# Reading substitutions in a minibinder against ribosomal protein bS6

Target, the bacterial small ribosomal subunit protein bS6: MARKVAVKKAKIEEQELRDYELVVILNPDIAEDDLEATLGKINQFIGDKGGTIDSVEQWGKRKLAYPLKHFTEGSYVLVRFKLGAKLTGELEANLRISEAVLRHLLVKLSD

Starting binder, 65 residues: QESEEEYNFYLLFAAGYNGIISRKDLRKMFEAFKAGNFEELKKEAEKKFTEEEVEQLMEIFKKYQ

Predicted complex (target, then binder):
């Protein structure tokens, strides 16, 4: 007889993926290695949780519409990805504690 | 895809709200902001955020229009 734990686990792991867009402003003064490490952690989190990265666009340094922590510029990155809706809170929490991330906005692309 | 102007609004929005939002709701606010229709902008924000969050957002939007 199949174990109830195995059936329950399979059901949980089949969460419906939703489309998201993440706008991230990174500290413009960090080294390129630190920028790539930060993006790598974001992408790894998404992948480890069963999501898929659709695109990563680095827009480079841009003037901010609003100064952040005395910065007038920031390094813009746009990540388009798929992830289970229940996991977006954990992603958001990880972004809040990242020292390299000045701002983040997680945009749900579907209802 | 969002325009550079739309992304700049997202960043301004993020000064008052740092978290998760639907693109539909964000676009409604962006269009109101772009039109200078702060009455409509406030109405859209009130649908989703607390009174305190709305006050903070509106202060920022009026300051940086």
């Amino acid at each position: 007889m199949a174990r109830k734990v195995a059936v329950k686990k399979a059901k949980i792991e089949e969460q419906e993926l939703r489309d998201y867009e993440l706008v991230v402003i990174l500290n413009p003064d960090i080294a390129e290695d630190d920028l790539e490490a930060t993006l790598g952690k974001i992408n790894q989190f998404i992948g480890d949780k069963g999501g898929t990265i659709d695109s990563v666009e680095q827009w480079g340094k841009r003037k901010l519409a609003y100064p952040l922590k005395h910065f007038t510029e920031g390094s813009y990155v746009l990540v388009r990805f798929k992830l289970g809706a229940k996991l977006t809170g954990e992603l958001e929490a990880n972004l809040r504690i990242s020292e390299a991330v000045l701002r983040h906005l997680l945009v749900k692309l579907s209802d | 895809q969002e325009s550079e102007e739309e992304y700049n609004f997202y960043l301004l929005f993020a000064a008052g709200y740092n978290g998760i939002i639907s693109r539909k709701d964000l676009r409604k606010m962006f269009e109101a902001f772009k039109a200078g229709n702060f009455e409509e902008l406030k109405k859209e924000a009130e649908k989703k955020f607390t009174e305190e969050e709305v006050e903070q957002l509106m202060e920022i939007f009026k300051k940086y229009q």

The binder's first helix lies across the target's β-sheet, over Val23, Ile25, Trp59 and Tyr76, and reaches the target loop carrying Tyr66. Binder residues 19 to 21 pair as a short strand with target Leu106 and Lys108.

Every structure and outcome here comes from computation, with no laboratory measurement behind it. Each mutant is made from and compared with the baseline, the best design so far.

## Y10M/L12A/S22P

Binder Tyr10 rests on target Leu105 and Leu12 on target Tyr66, while Ser22 grazes the target strand. What follows from replacing all three?

Result: The rank is essentially unchanged, and the baseline stays. Met10 meets target Val23, Ala12 has no steady partner, and Pro22 remains peripheral. Gains and losses may cancel.

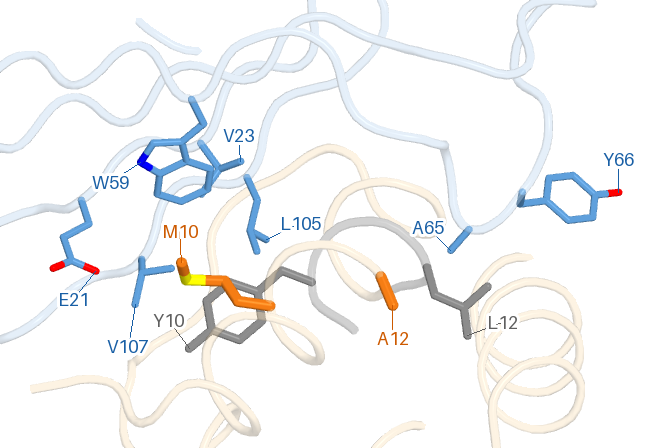
Y10M/L12A near target Val23, Tyr66 and Leu105, with old side chains gray, new ones orange and target residues blue. The close-ups each come from a single predicted structure, whose polar contacts are dashed; only those that persist from model to model count as bonds in the text.

## L12P/I20P/Y64F

Binder Leu12 and Tyr64 both touch target Tyr66, and Ile20 lies against target Thr88, Glu92 and Leu106. How does the design respond to two prolines and a phenylalanine?

Result: It ranks far lower. The binder shifts, and its Tyr7 and Phe13 lose packing. Proline lacks a backbone NH and could distort either helix or strand, though no substitution is isolated.

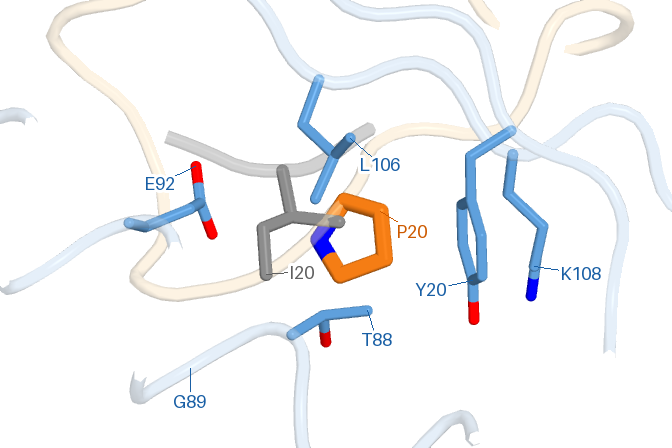
I20P beside target Tyr20, Thr88, Glu92 and Leu106.

## Y17K

Tyr17, in a binder loop, only brushes target Leu105. Does lysine here make a difference?

Result: The predicted effect is negative. Lys17 finds no steady partner, while binder Arg23 gains a salt bridge to target Glu21. These contacts do not explain the drop.

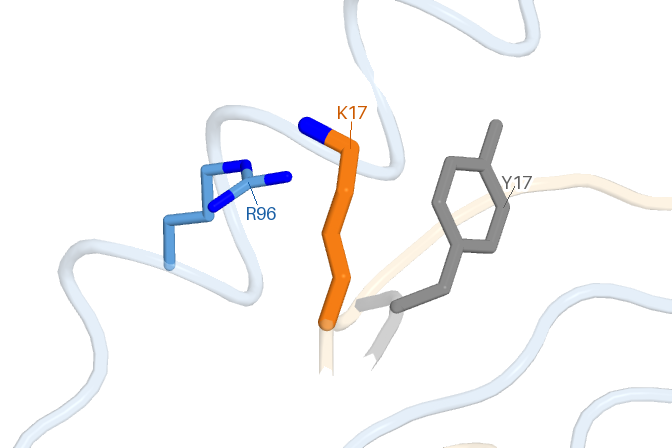
Y17K with target Arg96.

## L12K/N18D/I20S

Binder Leu12 touches target Tyr66, Asn18 hydrogen-bonds to target Arg96 and His104, and Ile20 spans target Thr88, Glu92 and Leu106. What do more polar residues do?

Result: The mutant ranks lower. Asp18 keeps the hydrogen bonds, but Lys12 disengages, and Ser20 packs only against target Leu106, adding a backbone bond to Glu92. Reduced nonpolar contact is a plausible cause.

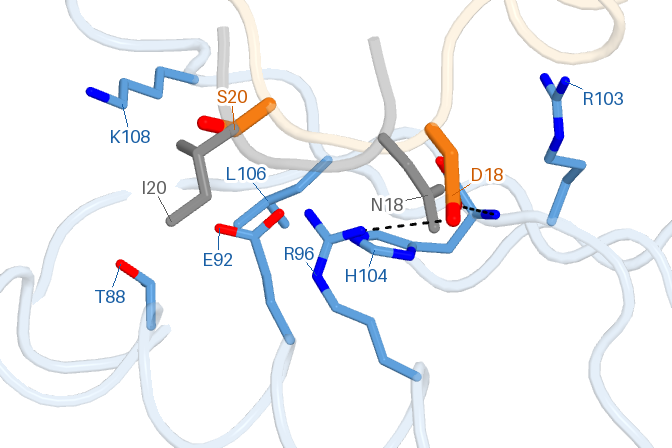
N18D/I20S among target Glu92, Arg96, His104 and Leu106.

## E2N/F13Y/A14E

Binder Glu2 sits near the like-charged target Glu21, Phe13 covers target Leu105, and Ala14 skims target Arg103 and His104. What if the negative charge moves to position 14 and the ring gains a hydroxyl?

Result: The predicted effect is strongly negative. Asn2 has no steady contact, Tyr13 keeps its partner, and Glu14 grazes target Ile25 and Arg103. A charge beside nonpolar surface may be costly, but the contacts leave this unsettled.

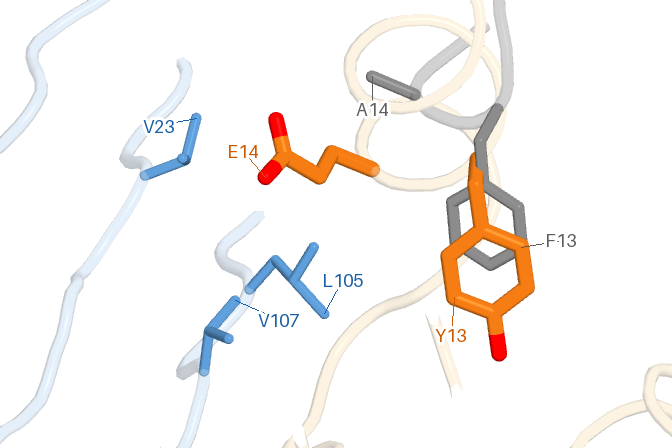
F13Y/A14E near target Val23, Leu105 and Val107, with the old binder laid onto the new pose.

## Y7K

Binder Tyr7 hydrogen-bonds to target Glu21 and Arg80, its ring against Val23, Trp59 and Leu78. How does lysine compare?

Result: The two rank about level, so tyrosine stays. Lys7 retains only target Trp59, but a new salt bridge from binder Glu2 to target Arg80 may compensate.

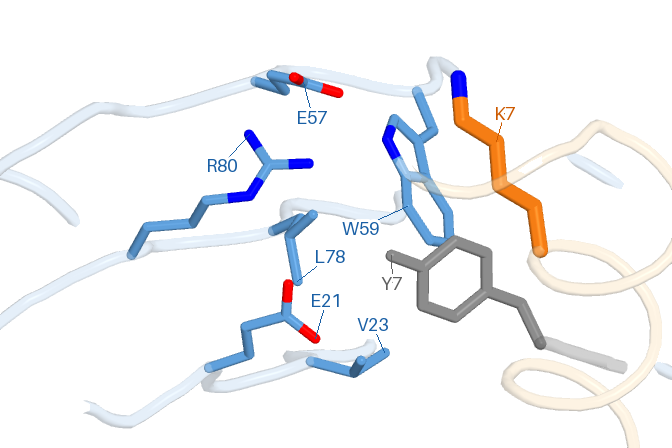
Y7K among target Glu21, Trp59, Leu78 and Arg80.

## Y7L/I20S/I21Y

Binder Tyr7 reaches target Glu21 and Arg80, Ile20 touches the target helix, and Ile21 leans on target Leu105. What happens when all three change?

Result: This combination ranks lower. Strand pairing survives, but Leu7 keeps only target Trp59, Ser20 only target Leu106, and Tyr21 leaves target Leu105. The side-chain losses probably add up.

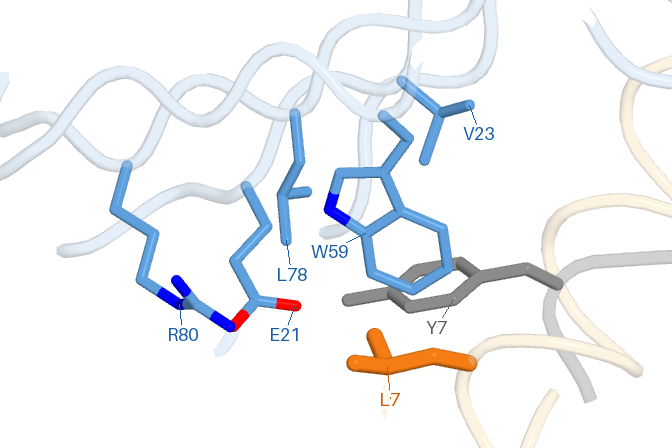
Y7L facing target Glu21, Trp59 and Arg80.

## L11W

Binder Leu11, in the first helix, sits against target Ile25 and Tyr76. What does a much larger side chain do here?

Result: The predicted effect is positive, and L11W enters the baseline. Trp11 keeps those partners and adds target Val23, Trp59 and Val77. Its broad ring likely covers the nonpolar sheet more fully.

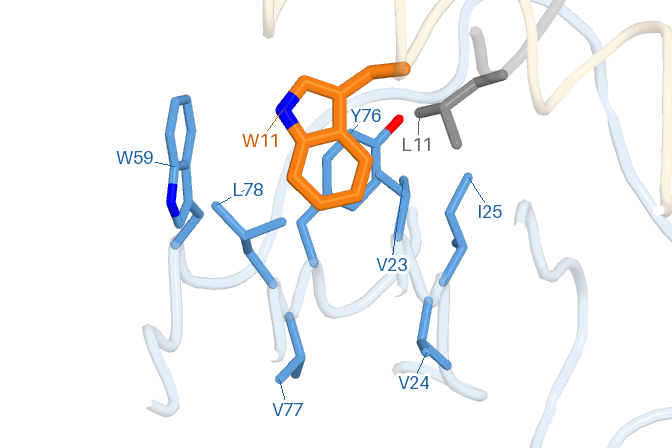
L11W with target Val23, Ile25, Trp59 and Tyr76.

## L12F

Binder Leu12 now makes only glancing contact with target Ala65. How does an aromatic ring fare in its place?

Result: The mutant ranks far lower. Phe12 settles on Ala65, but binder Tyr7 leaves target Trp59, and hydrogen bonds to target Arg103 and Leu109 disappear. Accommodating the ring may disturb distant parts of the interface.

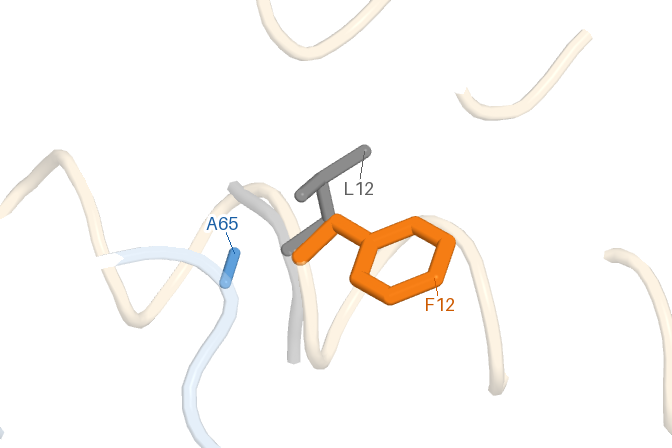
L12F beside target Ala65.

## E2R/Y10F/I21Q

Binder Glu2 remains near target Glu21, Tyr10 now touches target Val23, and Ile21 contacts target Leu105 from the paired strand. What comes of reversing a charge, removing a hydroxyl and adding an amide?

Result: The predicted effect is strongly negative. The binder cannot be placed reliably, so there are no new contacts to interpret and no single substitution to blame.

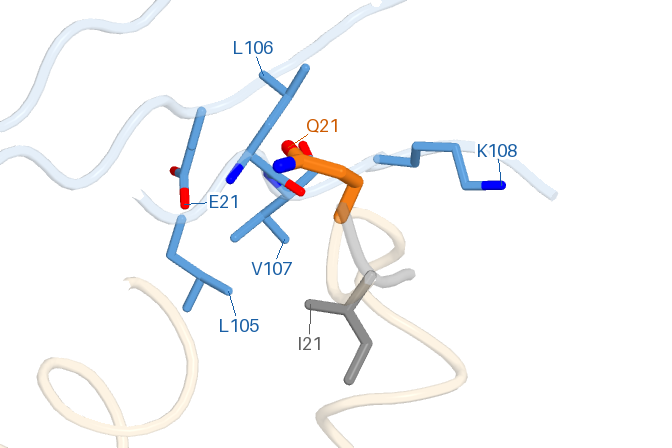
I21Q near target Leu105, Leu106 and Lys108, with the mutant laid onto the earlier design's pose.

## A15Q/G16A/S22E

The backbone of binder Ala15 bonds to target Arg103, which Gly16 just reaches, and Ser22 skims target Val107 and Lys108. What if all three grow?

Result: The mutant ranks higher and becomes the baseline. Gln15 meets target Leu64 and hydrogen-bonds to Ala65 and Tyr66, Ala16 grazes that loop, and Glu22 lies against target Lys108. Binder Trp11 moves toward target Arg62 and Leu64. Engaging the loop may help, though the credit cannot be divided.

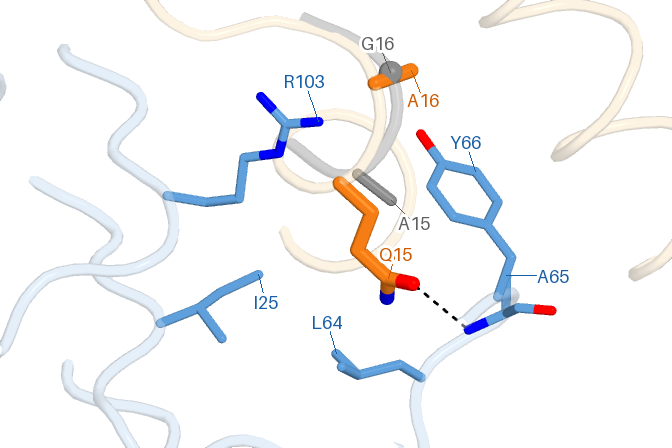
A15Q/G16A near target Leu64, Ala65, Tyr66 and Arg103.

## Y7H/N8E/G19A

Binder Tyr7 bonds to target Glu21 and Arg80, Asn8 to target Arg62, and Gly19 to the backbone of target His104 and Leu106. How do histidine, glutamate and alanine compare?

Result: Together they rank lower. Glu8 forms a salt bridge with target Arg62, but His7 keeps only target Leu78, and Ala19 loses the His104 bond. The losses seem to outweigh the new charge pair.

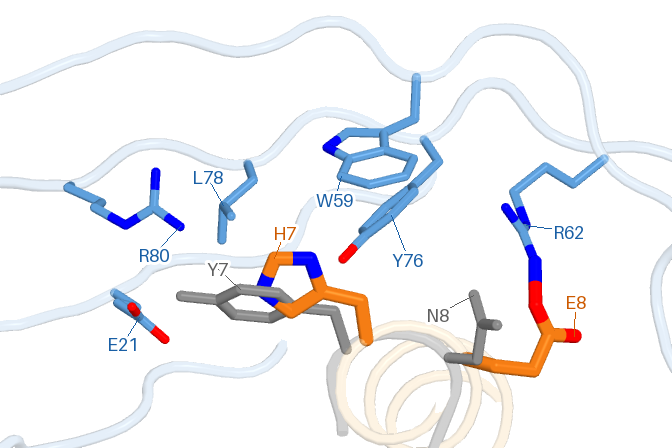
Y7H/N8E among target Glu21, Arg62, Leu78 and Arg80.

## Y7Q

Besides its hydrogen bonds, binder Tyr7 has ring contacts with target Trp59 and Leu78. What does glutamine alone do?

Result: The predicted effect is negative. Gln7 keeps target Trp59 and Tyr76 but gives up Glu21, Leu78 and Arg80. Since lysine is tolerated in the starting design, the cost of such losses probably depends on the replacement and its surroundings.

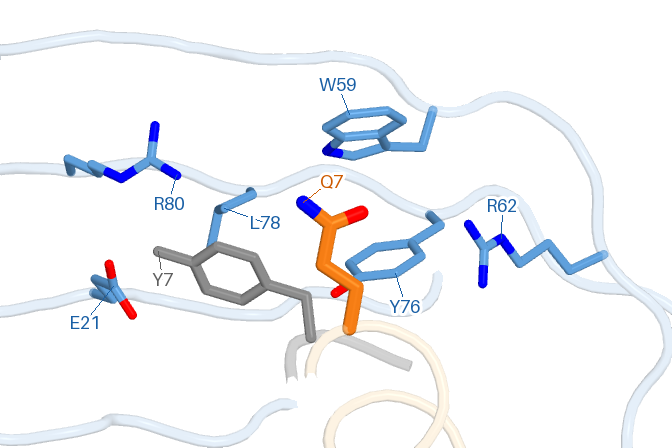
Y7Q with target Glu21, Trp59, Leu78 and Arg80.

## Y7Q/W11M/I20Y

Binder Trp11 lies among target Ile25, Arg62, Leu64 and Tyr76, and Ile20 touches target Leu106. What if both change along with Tyr7?

Result: The predicted effect is neutral, and the baseline stands. Gln7 touches target Trp59, Met11 meets target Trp59, Arg62 and Tyr76, and Tyr20 adds target Lys108. The companions apparently offset Y7Q.

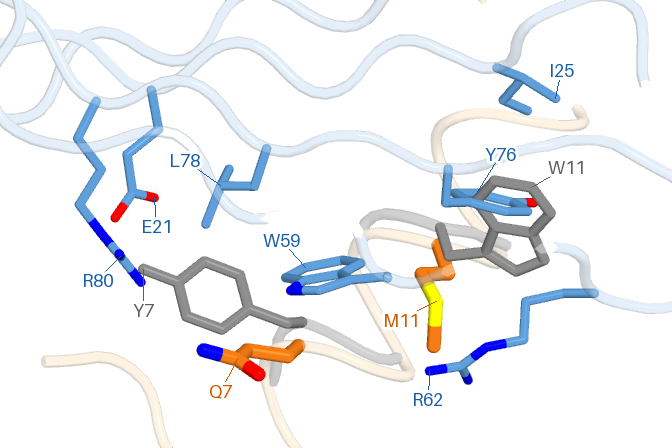
Y7Q/W11M near target Trp59, Arg62 and Tyr76.

## Y10K

Binder Tyr10 covers target Val23 and Val107, close to the acidic Glu21. How does a positive charge fare here?

Result: It ranks far lower. Lys10 forms a salt bridge with target Glu21, but the binder shifts and its Tyr7 loses that partner. The bridge seems, in this setting, a poor exchange for the lost packing.

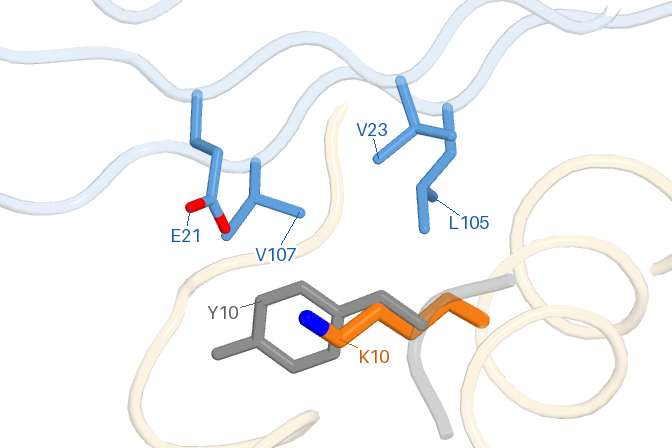
Y10K beside target Glu21, Val23 and Val107.

## Y7Q/Y10K/W11M

Binder Tyr7, Tyr10 and Trp11 cover the target sheet, including Leu78, Val23 and Ile25. What happens without all three rings?

Result: The rank hardly moves, and the baseline is kept. Lys10 bridges to target Glu21 while touching Val23, Gln7 meets target Trp59, and Met11 again reaches target Trp59, Arg62 and Tyr76. Two individually harmful substitutions are tolerated here, perhaps because flexible methionine lets the helix settle differently.

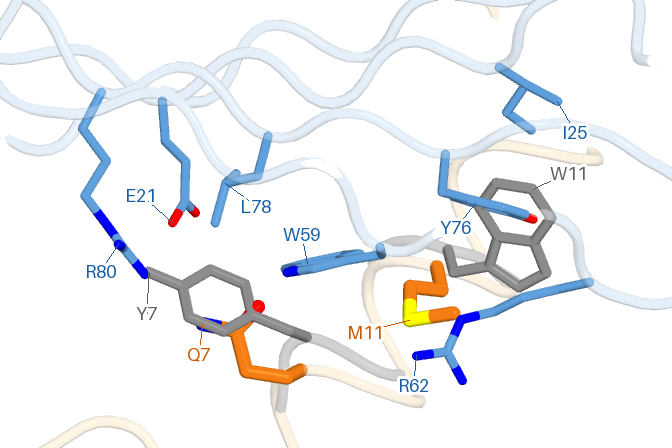
Y7Q/W11M among target Glu21, Trp59, Arg62 and Tyr76.

## Q15N/I60V/Y64A

Binder Gln15 engages the target loop from Leu64 to Tyr66, which Ile60 and Tyr64 of the binder's fourth helix also touch. What does shortening all three do?

Result: The predicted effect is positive, and this becomes the baseline. Asn15 hydrogen-bonds to the backbone of target Ala65 and Tyr66 and packs against Leu64 and Tyr66, while Val60 and Ala64 largely withdraw. The shorter amide may fit the loop better, or the trimmed helix may give it room.

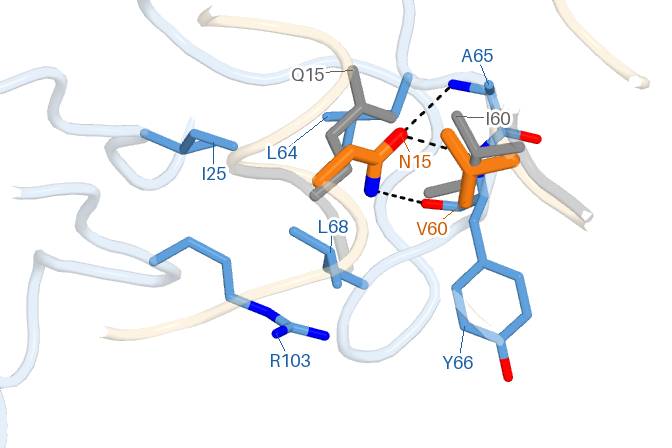
Q15N/I60V beside target Leu64, Ala65 and Tyr66.

## G19D

Binder Gly19 pairs with the backbone of target His104 and Leu106. What does an acidic side chain bring?

Result: The mutant ranks lower. Asp19 gains a salt bridge to target Arg96 but approaches Glu92 and loses the His104 bond. Alanine here loses that bond too, suggesting that a side chain disturbs the pairing.

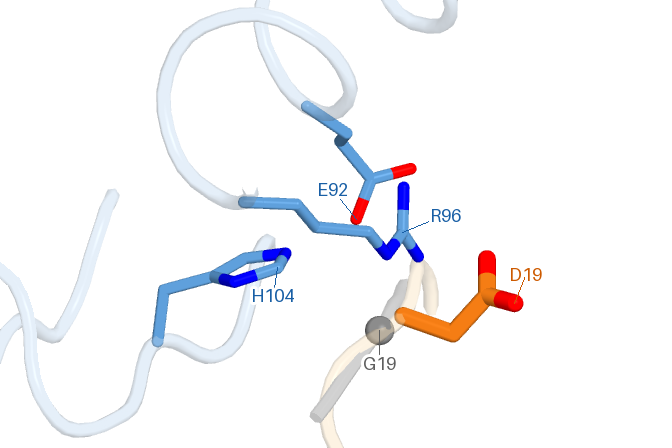
G19D among target Glu92, Arg96 and His104.

## The final design and what bS6 wants

The best design carries L11W/A15N/G16A/S22E/I60V/Y64A and ranks far higher than the start, with a confidently predicted interface.

Final sequence: QESEEEYNFYWLFANAYNGIIERKDLRKMFEAFKAGNFEELKKEAEKKFTEEEVEQLMEVFKKAQ

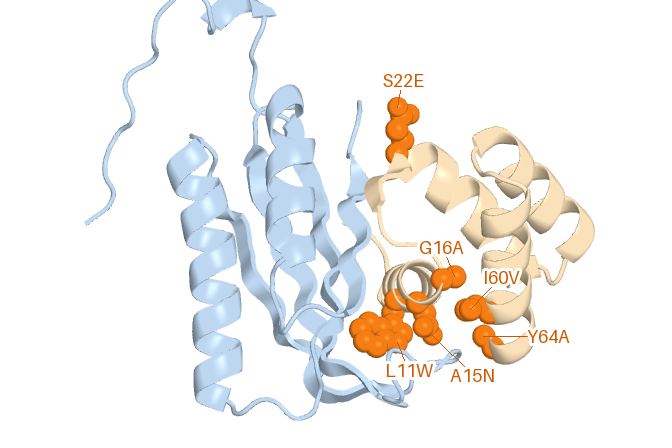
The final complex, with the target pale blue, the binder pale orange and side chains that differ from the start as orange spheres.

The predictions favor an aromatic helix face on the target sheet. Binder Trp11, the only substitution to raise the rank by itself, covers target Ile25, Leu64 and Tyr76. Tyr7 bonds to target Glu21 and Arg80, and Tyr10 covers target Val23 and Val107. These binder positions appear coupled, since polar replacements at 7 and 10 break even alongside Met11.

At the target loop, the predictions favor an amide at binder position 15 that can bond to backbone, though it is only tested alongside other substitutions. Along the target's edge strand, they favor binder Gly19 for pairing and nonpolar side chains at 20 and 21.

They disfavor phenylalanine at binder position 12, lysine at 17, aspartate at 19 and, on their own, glutamine at 7 or lysine at 10. Prolines at 12 and 20 and glutamate at 14 are suspect from combined mutants. A new salt bridge is no assurance of a higher rank when it costs packing or backbone pairing.